Student: What surface does this nanobody cover on its target, a bacterial YgjP-like metallopeptidase domain-containing protein?

Target: MLNAVTKKSIAYWDDADDLRWAVRHWASKINVNLAEIHLRLMTQKWASISTRGRLTLNTELLEVPRHLGEYVIVHELVHLLVPNHGKVFKSFMSAYMPDWEVCDDALKDYVAIAR

Starting nanobody: QVQLVESGGGSVQAGGSLRLSCAASGNTFSTVAFGWFRQAPGKEREGVAALLTRAGITYYADSVKGRFTVSLDNAKNTVYLQMNSLKPEDTALYYCAAGERVRFGNYLEEEAYDYWGQGTQVTVSA

The two are predicted to dock like this:
Amino acid sequence: MLNAVTKKSIAYWDDADDLRWAVRHWASKINVNLAEIHLRLMTQKWASISTRGRLTLNTELLEVPRHLGEYVIVHELVHLLVPNHGKVFKSFMSAYMPDWEVCDDALKDYVAIAR
Amino acid sequence: QVQLVESGGGSVQAGGSLRLSCAASGNTFSTVAFGWFRQAPGKEREGVAALLTRAGITYYADSVKGRFTVSLDNAKNTVYLQMNSLKPEDTALYYCAAGERVRFGNYLEEEAYDYWGQGTQVTVSA
């Protein structure tokens, strides 16, 4: 639960290089090939990934807790293995990030829905 | 949880400059963005400038771009709006706002913000 008692215990990203290092770390752990990492402002989503391994991350990820940003990274990288959100996708997510469903729910609290 | 107090308003002639300050207090660790809004007599409140606290990304309304600069002093927990080349059209009550959620680049809209100051008056005479 990201509504835990003290906000000081929640870790954030140091900078954009911290995000890039986390991407490389997770790509190695998942054993996927990643051609490029791009950081850009995106208006409707946290990230996207191409079938050739071009990952684009929203720079606004710097504003969310680190663990939620890692969830976004893992989610995108697993799509290089499995294109849809069926049972196989969920099995990979659970193997790499057992709390991924909690992260997915918590991430919704970090977005203000426009009117 | 977050209190915002604006200062630095006043009267100035067209072409002049003013710097508004917004002192933030309370639990600001969760603040994603600070915004500046203004409301001229008989008009709706409109977004002027915004700043993301960690990424440092800034946003400006077209009407002030190149003339206004938003900045943050983390040590003082104070947000500034430097207003240069002021025009009579800039006359308004200026508000500081703080938000705790990401808006995917839509930080000039009031819905992005959870806490508001009381405002400081800026009057620009011809």

Tutor: It covers a patch of helices and loops: the target's Lys7 and Tyr12, the loop from Leu41 to Trp46, a helical stretch bearing Glu60 and Glu63, and a segment from Asp109 onward. Numbering runs sequentially along each chain, without an antibody scheme. All structures and outcomes here are computed, and no experiment supports them.

Student: The first step edits the binder with p.Ser30Arg/p.Thr53Ser. Ser30 in CDR1 has no lasting contact, while Thr53 in CDR2 hydrogen-bonds to the target's Glu63. What happens?

Tutor: Computed binding goes up, and this becomes the working design. Arg30 lies against the target's Tyr110, which the binder's Arg101 releases, and hydrogen-bonds to the target's Asp109 backbone. Ser53 keeps the Glu63 bond. Arginine's reach is a plausible reason, though this step cannot separate the edits.

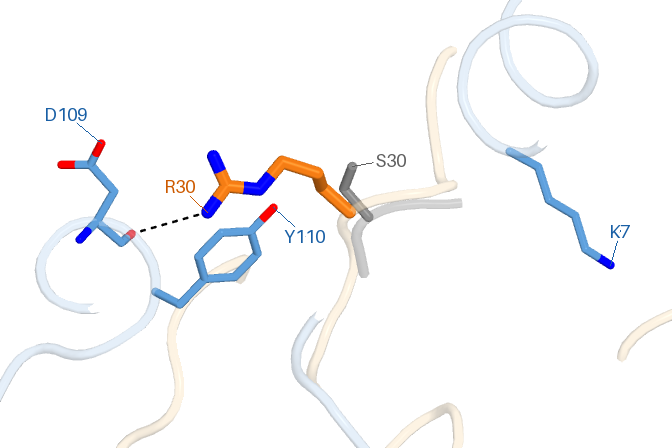
The p.Ser30Arg site near Lys7, Asp109 and Tyr110, with the old side chain gray, the new one orange and target residues blue. Throughout, dashed lines are the polar contacts of just the one model drawn; the text counts only contacts that most of the models share.

Student: What about p.Asn106Arg? This CDR3 asparagine has no stable contact with the target.

Tutor: It is predicted to be helpful and is carried forward. Arg106 only brushes the target's Thr43 and Ala114, while the binder's Leu52 and Arg101 settle against the target's Glu60 and Tyr110, respectively. Added positive charge may suit this acidic neighborhood, but so light a touch explains little.

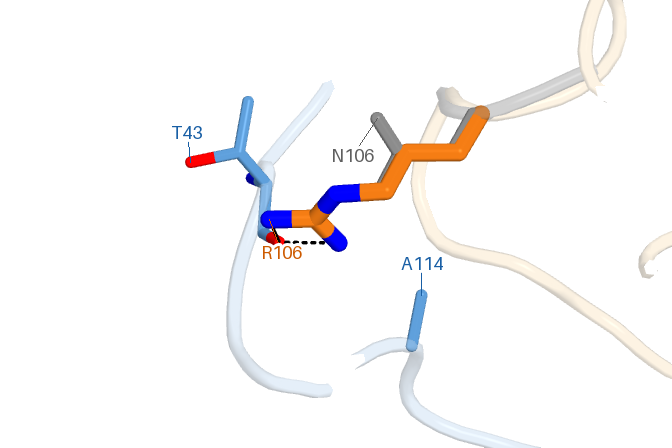
The p.Asn106Arg site with the target's Thr43 and Ala114.

Student: In CDR3, Tyr107 both leans on the target's Glu60 and hydrogen-bonds to it. How does p.Tyr107Gln fare?

Tutor: It brings a large predicted loss and is dropped. Gln107 hardly reaches Glu60. The binder's Tyr59 picks up a bond to that glutamate, but binder residues Arg30, Ser53 and Ile57 lose contacts with the target's Tyr110, Glu63 and Leu41. Glutamine can donate hydrogen bonds too, so tyrosine's advantage probably lies in a rigid ring that supplies packing and positions the hydroxyl.

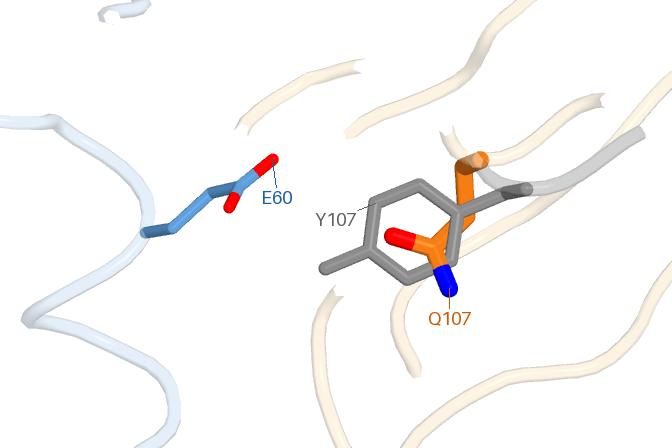
The p.Tyr107Gln site with the target's Glu60.

Student: Next is p.Arg30Ser/p.Ser53Thr/p.Arg106Lys. On the target, Arg30 rests against Tyr110, Ser53 bonds to Glu63, and Arg106 brushes Thr43 and Ala114.

Tutor: The predicted effect is negative, so the working design stays. Ser30 holds no contact, Thr53 merely grazes Glu63, and Lys106 grazes only Ala114. The binder's Arg101 also leaves the target's Ala112. Several contacts fade together, so no single edit can be blamed.

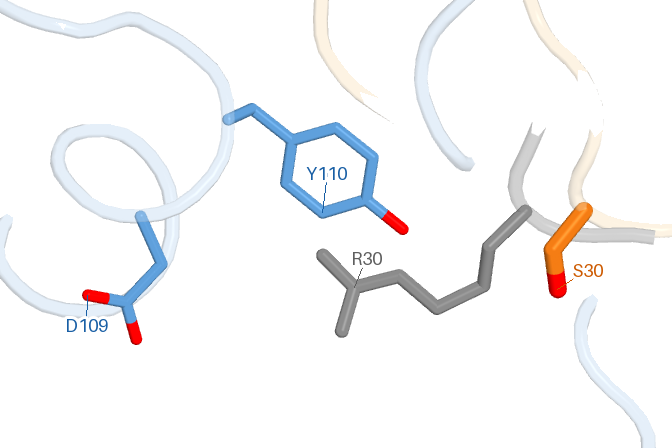
The p.Arg30Ser site with the target's Asp109 and Tyr110.

Student: And p.Leu52Ala/p.Tyr107Leu? Leu52 in CDR2 sits against the target's Glu60 and Glu63, and Tyr107 has its ring and hydrogen bond on Glu60.

Tutor: Computed binding goes down sharply, and both are discarded. The variant has no reliable placement, so there are no new contacts to read. Alanine is shorter and leucine has no hydroxyl, so the pair may strip support from Glu60 on two sides.

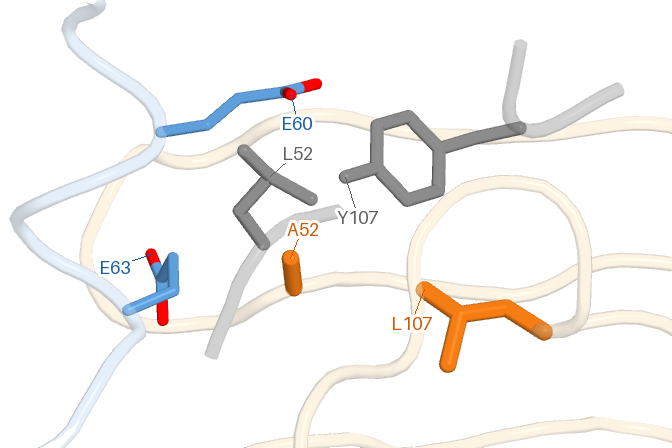
The p.Leu52Ala/p.Tyr107Leu sites with the target's Glu60 and Glu63.

Student: Now take p.Thr31Ile/p.Glu100Arg/p.Glu109Pro. Thr31 in CDR1 just grazes the target's Glu63, and the binder's two CDR3 glutamates have no regular contact.

Tutor: This is a predicted gain, and all three join the working design. None of the new residues touches the target consistently, so contacts do not explain it. Removing two negative charges and adding a positive one might favor an acidic surface, and proline might stiffen the loop, but neither idea is isolated.

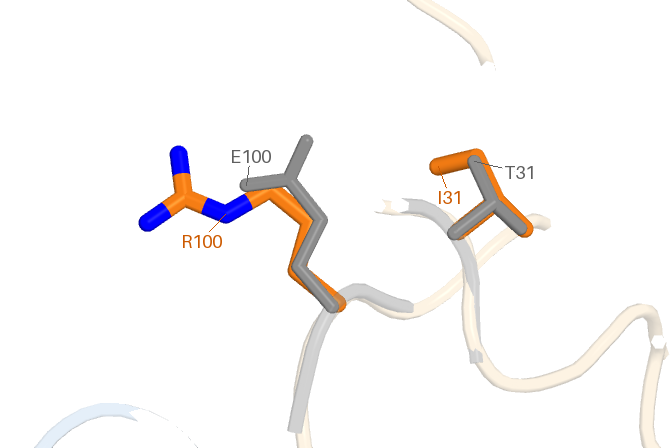
The p.Thr31Ile/p.Glu100Arg sites, with no target residue close enough to draw.

Student: What of p.Arg30Lys/p.Phe104Asn? Arg30 meets the target's Tyr110. Phe104 in CDR3 nestles among the target's Thr43, Gln44, Lys45, Trp46, Val111 and Ile113, and its backbone bonds to Glu60.

Tutor: The pair is predicted to be very harmful and is rejected. No trustworthy pose emerges. A small polar asparagine probably cannot fill the space the aromatic ring occupies, although the lysine may contribute too.

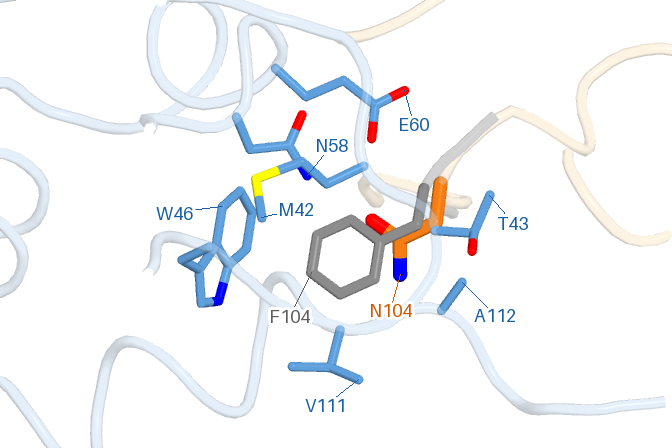
The p.Phe104Asn site with target residues including Thr43, Trp46, Glu60 and Val111.

Student: Then comes p.Val32Tyr/p.Phe104Leu/p.Tyr107Lys. Val32 in CDR1 touches the target's Glu63, Phe104 fills its niche, and Tyr107 holds the target's Glu60.

Tutor: The predicted loss is large, and nothing is kept. The model cannot place this binder with confidence. Leucine preserves hydrophobic character and lysine could pair with glutamate, but both give up a flat ring. Tyr32 may also crowd a spot that fits valine.

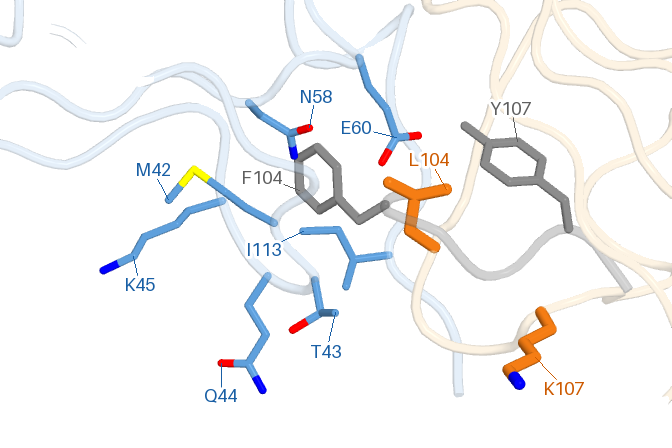
The p.Phe104Leu/p.Tyr107Lys sites laid onto the earlier pose, with target residues including Thr43, Lys45 and Glu60.

Student: How about p.Ile57Thr/p.Phe104Met/p.Tyr107Arg? Ile57 in CDR2 lies on the target's Leu41 and Thr59, while the two rings contact the target's Thr43 loop and Glu60.

Tutor: The predicted effect is strongly negative, leaving the working design as it is. The docking is too uncertain to give contacts. Flexible methionine and arginine may fail to reproduce the rings' shapes, while the threonine's share is unknown.

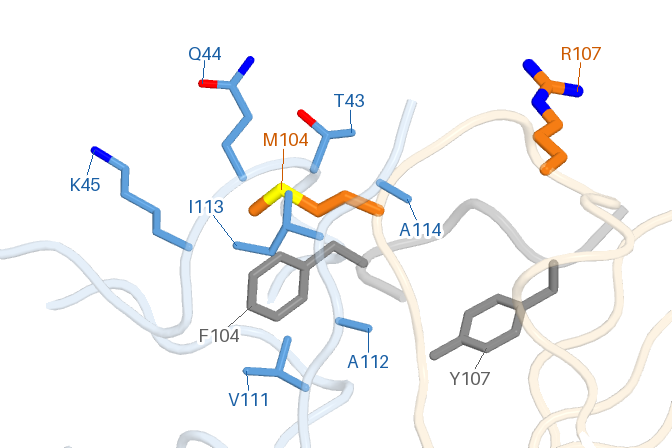
The p.Phe104Met/p.Tyr107Arg sites laid onto the earlier pose, with target residues including Thr43, Lys45 and Val111.

Student: Consider p.Arg54Ser/p.Ala55Lys/p.Phe104Leu. In CDR2, Arg54 lies against the target's Tyr12 and Glu63, Ala55 meets its Leu62, and both backbones bond to Glu63. Phe104 sits in its niche.

Tutor: Computed binding goes down steeply, and the edits are set aside. There is no dependable pose. Shortening residue 54 and enlarging 55 could disturb the turn around Glu63, but losing the Phe104 ring is an equally available explanation.

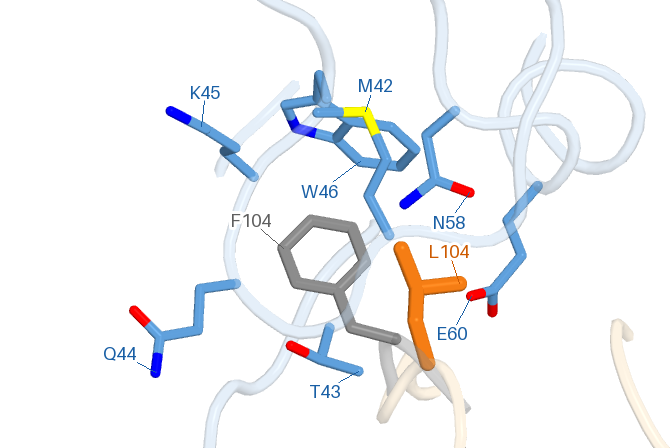
The p.Phe104Leu site laid onto the earlier pose, with target residues including Thr43, Trp46 and Glu60.

Student: What follows from p.Asn27Thr/p.Leu52Asn/p.Arg103Lys? Asn27 in CDR1 skims the target's Lys7, Leu52 rests on its Glu60 and Glu63, and Arg103 in CDR3 rests on its Ala112.

Tutor: A predicted loss, so these are not adopted. Thr27 has no persistent contact, Asn52 only skims the glutamates, and Lys103 lightly touches the target's Glu60, Ala112 and Ile113. The binder's Ile57 leaves the target's Leu41 and Thr59, and its Val102 leaves Val111. Leucine may cover the glutamates' carbon stems better than asparagine does, though any of the edits could be responsible.

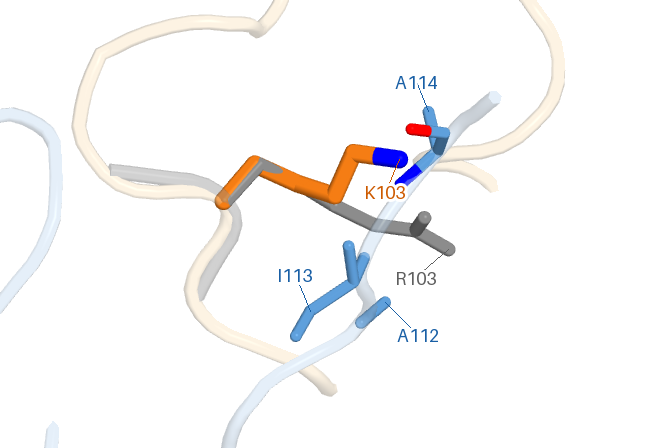
The p.Arg103Lys site with the target's Ala112, Ile113 and Ala114.

Student: And p.Arg30Ser/p.Phe104Met/p.Tyr107Arg? The old residues contact the target's Tyr110, its Thr43 loop and its Glu60, respectively.

Tutor: These are predicted to be severely harmful and are left behind. No convincing arrangement is found. The same two ring replacements accompany a large loss with a different third edit, which casts suspicion on that pair without telling them apart.

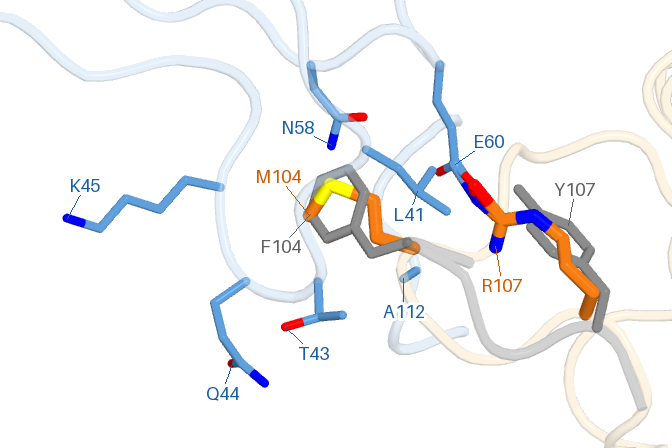
The p.Phe104Met/p.Tyr107Arg sites with target residues including Thr43, Lys45 and Glu60.

Student: What does p.Ile57Ala do alone? Ile57 covers the target's Leu41 and Thr59.

Tutor: It is predicted to be harmless, with about the same result, and the working design keeps isoleucine. Ala57 still meets Leu41 but loses Thr59, and the binder's Leu52 slips off the target's Glu63. The extra bulk at 57 apparently contributes little.

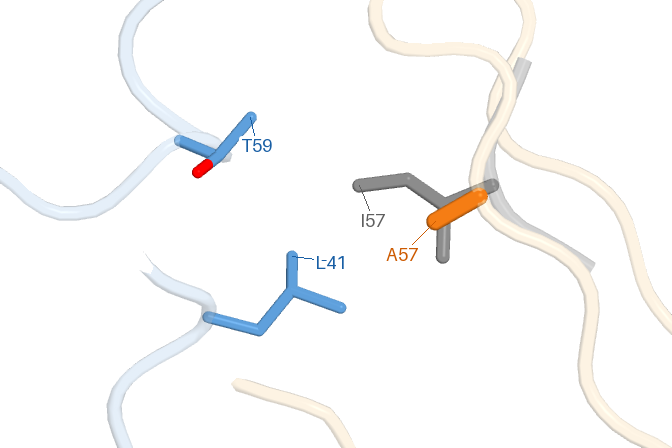
The p.Ile57Ala site with the target's Leu41 and Thr59.

Student: Next is p.Arg30Lys/p.Tyr59Arg/p.Gly105Leu. Arg30 lies on the target's Tyr110, Tyr59 by CDR2 grazes its Leu41 and Glu60, and the Gly105 backbone in CDR3 bonds to Glu60.

Tutor: A large predicted loss rules the set out, and the binder's position is left uncertain. Glycine allows close approach and unusual backbone angles, so leucine could disrupt the Glu60 bond. The other edits prevent a firm assignment.

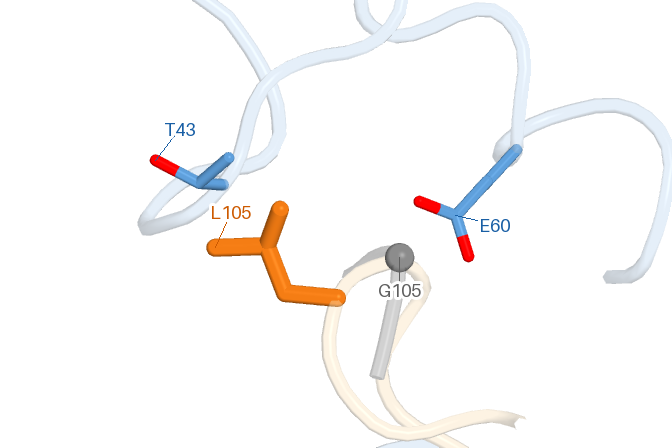
The p.Gly105Leu site laid onto the earlier pose, with the target's Thr43 and Glu60.

Student: What about p.Arg30Ser by itself, where arginine lies against the target's Tyr110?

Tutor: Computed binding goes down, so arginine stays. Ser30 makes no lasting contact, and the binder's Val102 loses the target's Val111. This isolates a contribution from Arg30, probably because serine is too short to reach the ring.

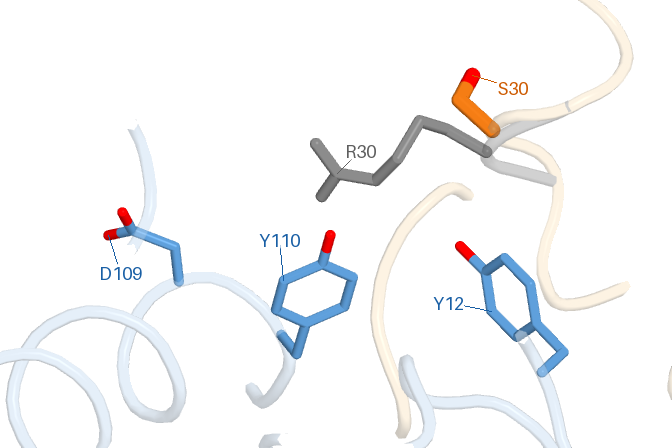
The p.Arg30Ser site with the target's Tyr12, Asp109 and Tyr110.

Student: And p.Arg30Lys alone, at that same contact with the target's Tyr110?

Tutor: The predicted effect is negative, and the edit is not kept. Lys30 only brushes Tyr110. Since lysine retains the charge and much of the length, arginine's broad, flat guanidinium group probably matters for lying against the ring.

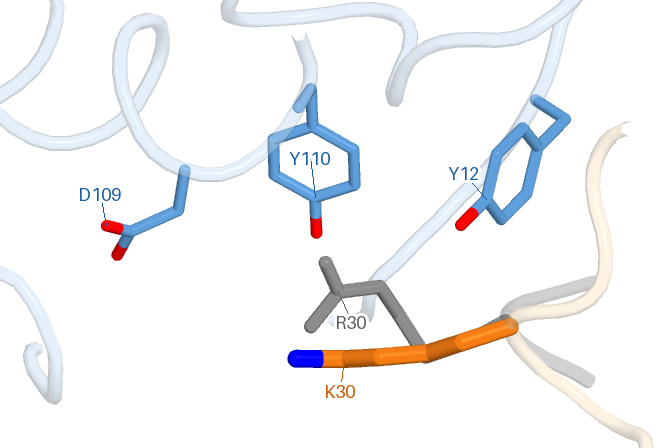
The p.Arg30Lys site with the target's Tyr12, Asp109 and Tyr110.

Student: Which design comes out best overall?

Tutor: The one carrying p.Ser30Arg/p.Thr31Ile/p.Thr53Ser/p.Glu100Arg/p.Asn106Arg/p.Glu109Pro. It shows a large predicted gain over the start, with a confidently modelled interface.

Final nanobody: QVQLVESGGGSVQAGGSLRLSCAASGNTFRIVAFGWFRQAPGKEREGVAALLSRAGITYYADSVKGRFTVSLDNAKNTVYLQMNSLKPEDTALYYCAAGRRVRFGRYLPEEAYDYWGQGTQVTVSA

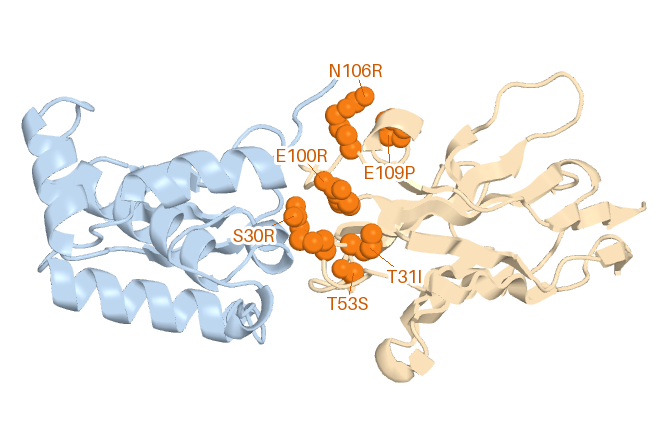
The whole final complex, with the target pale blue, the binder pale orange and side chains that differ from the start as orange spheres.

Student: So what does this target want from a binder?

Tutor: The predictions favor a well-fitted hold on its two glutamates. The target's Glu60 takes the ring and hydrogen bond of binder Tyr107, plus backbone bonds from Phe104 and Gly105. Its Glu63 takes a hydroxyl at binder position 53 and backbone bonds from 54 and 55, with Leu52 spanning both acids. Binder Val102 pairs its backbone with the target's Tyr110 and Ala112, while Phe104 fills the niche beside the target's Trp46 and Val111.

They also favor arginine at binder position 30, against the target's Tyr110, and arginine over asparagine at 106. Fewer acidic residues in CDR3 may help, and position 57 tolerates alanine. Avoid serine or lysine at 30 and the loss of tyrosine at 107. Be wary of replacing Phe104, Leu52 or Gly105 as well: every such variant brings a predicted loss, though always alongside other edits.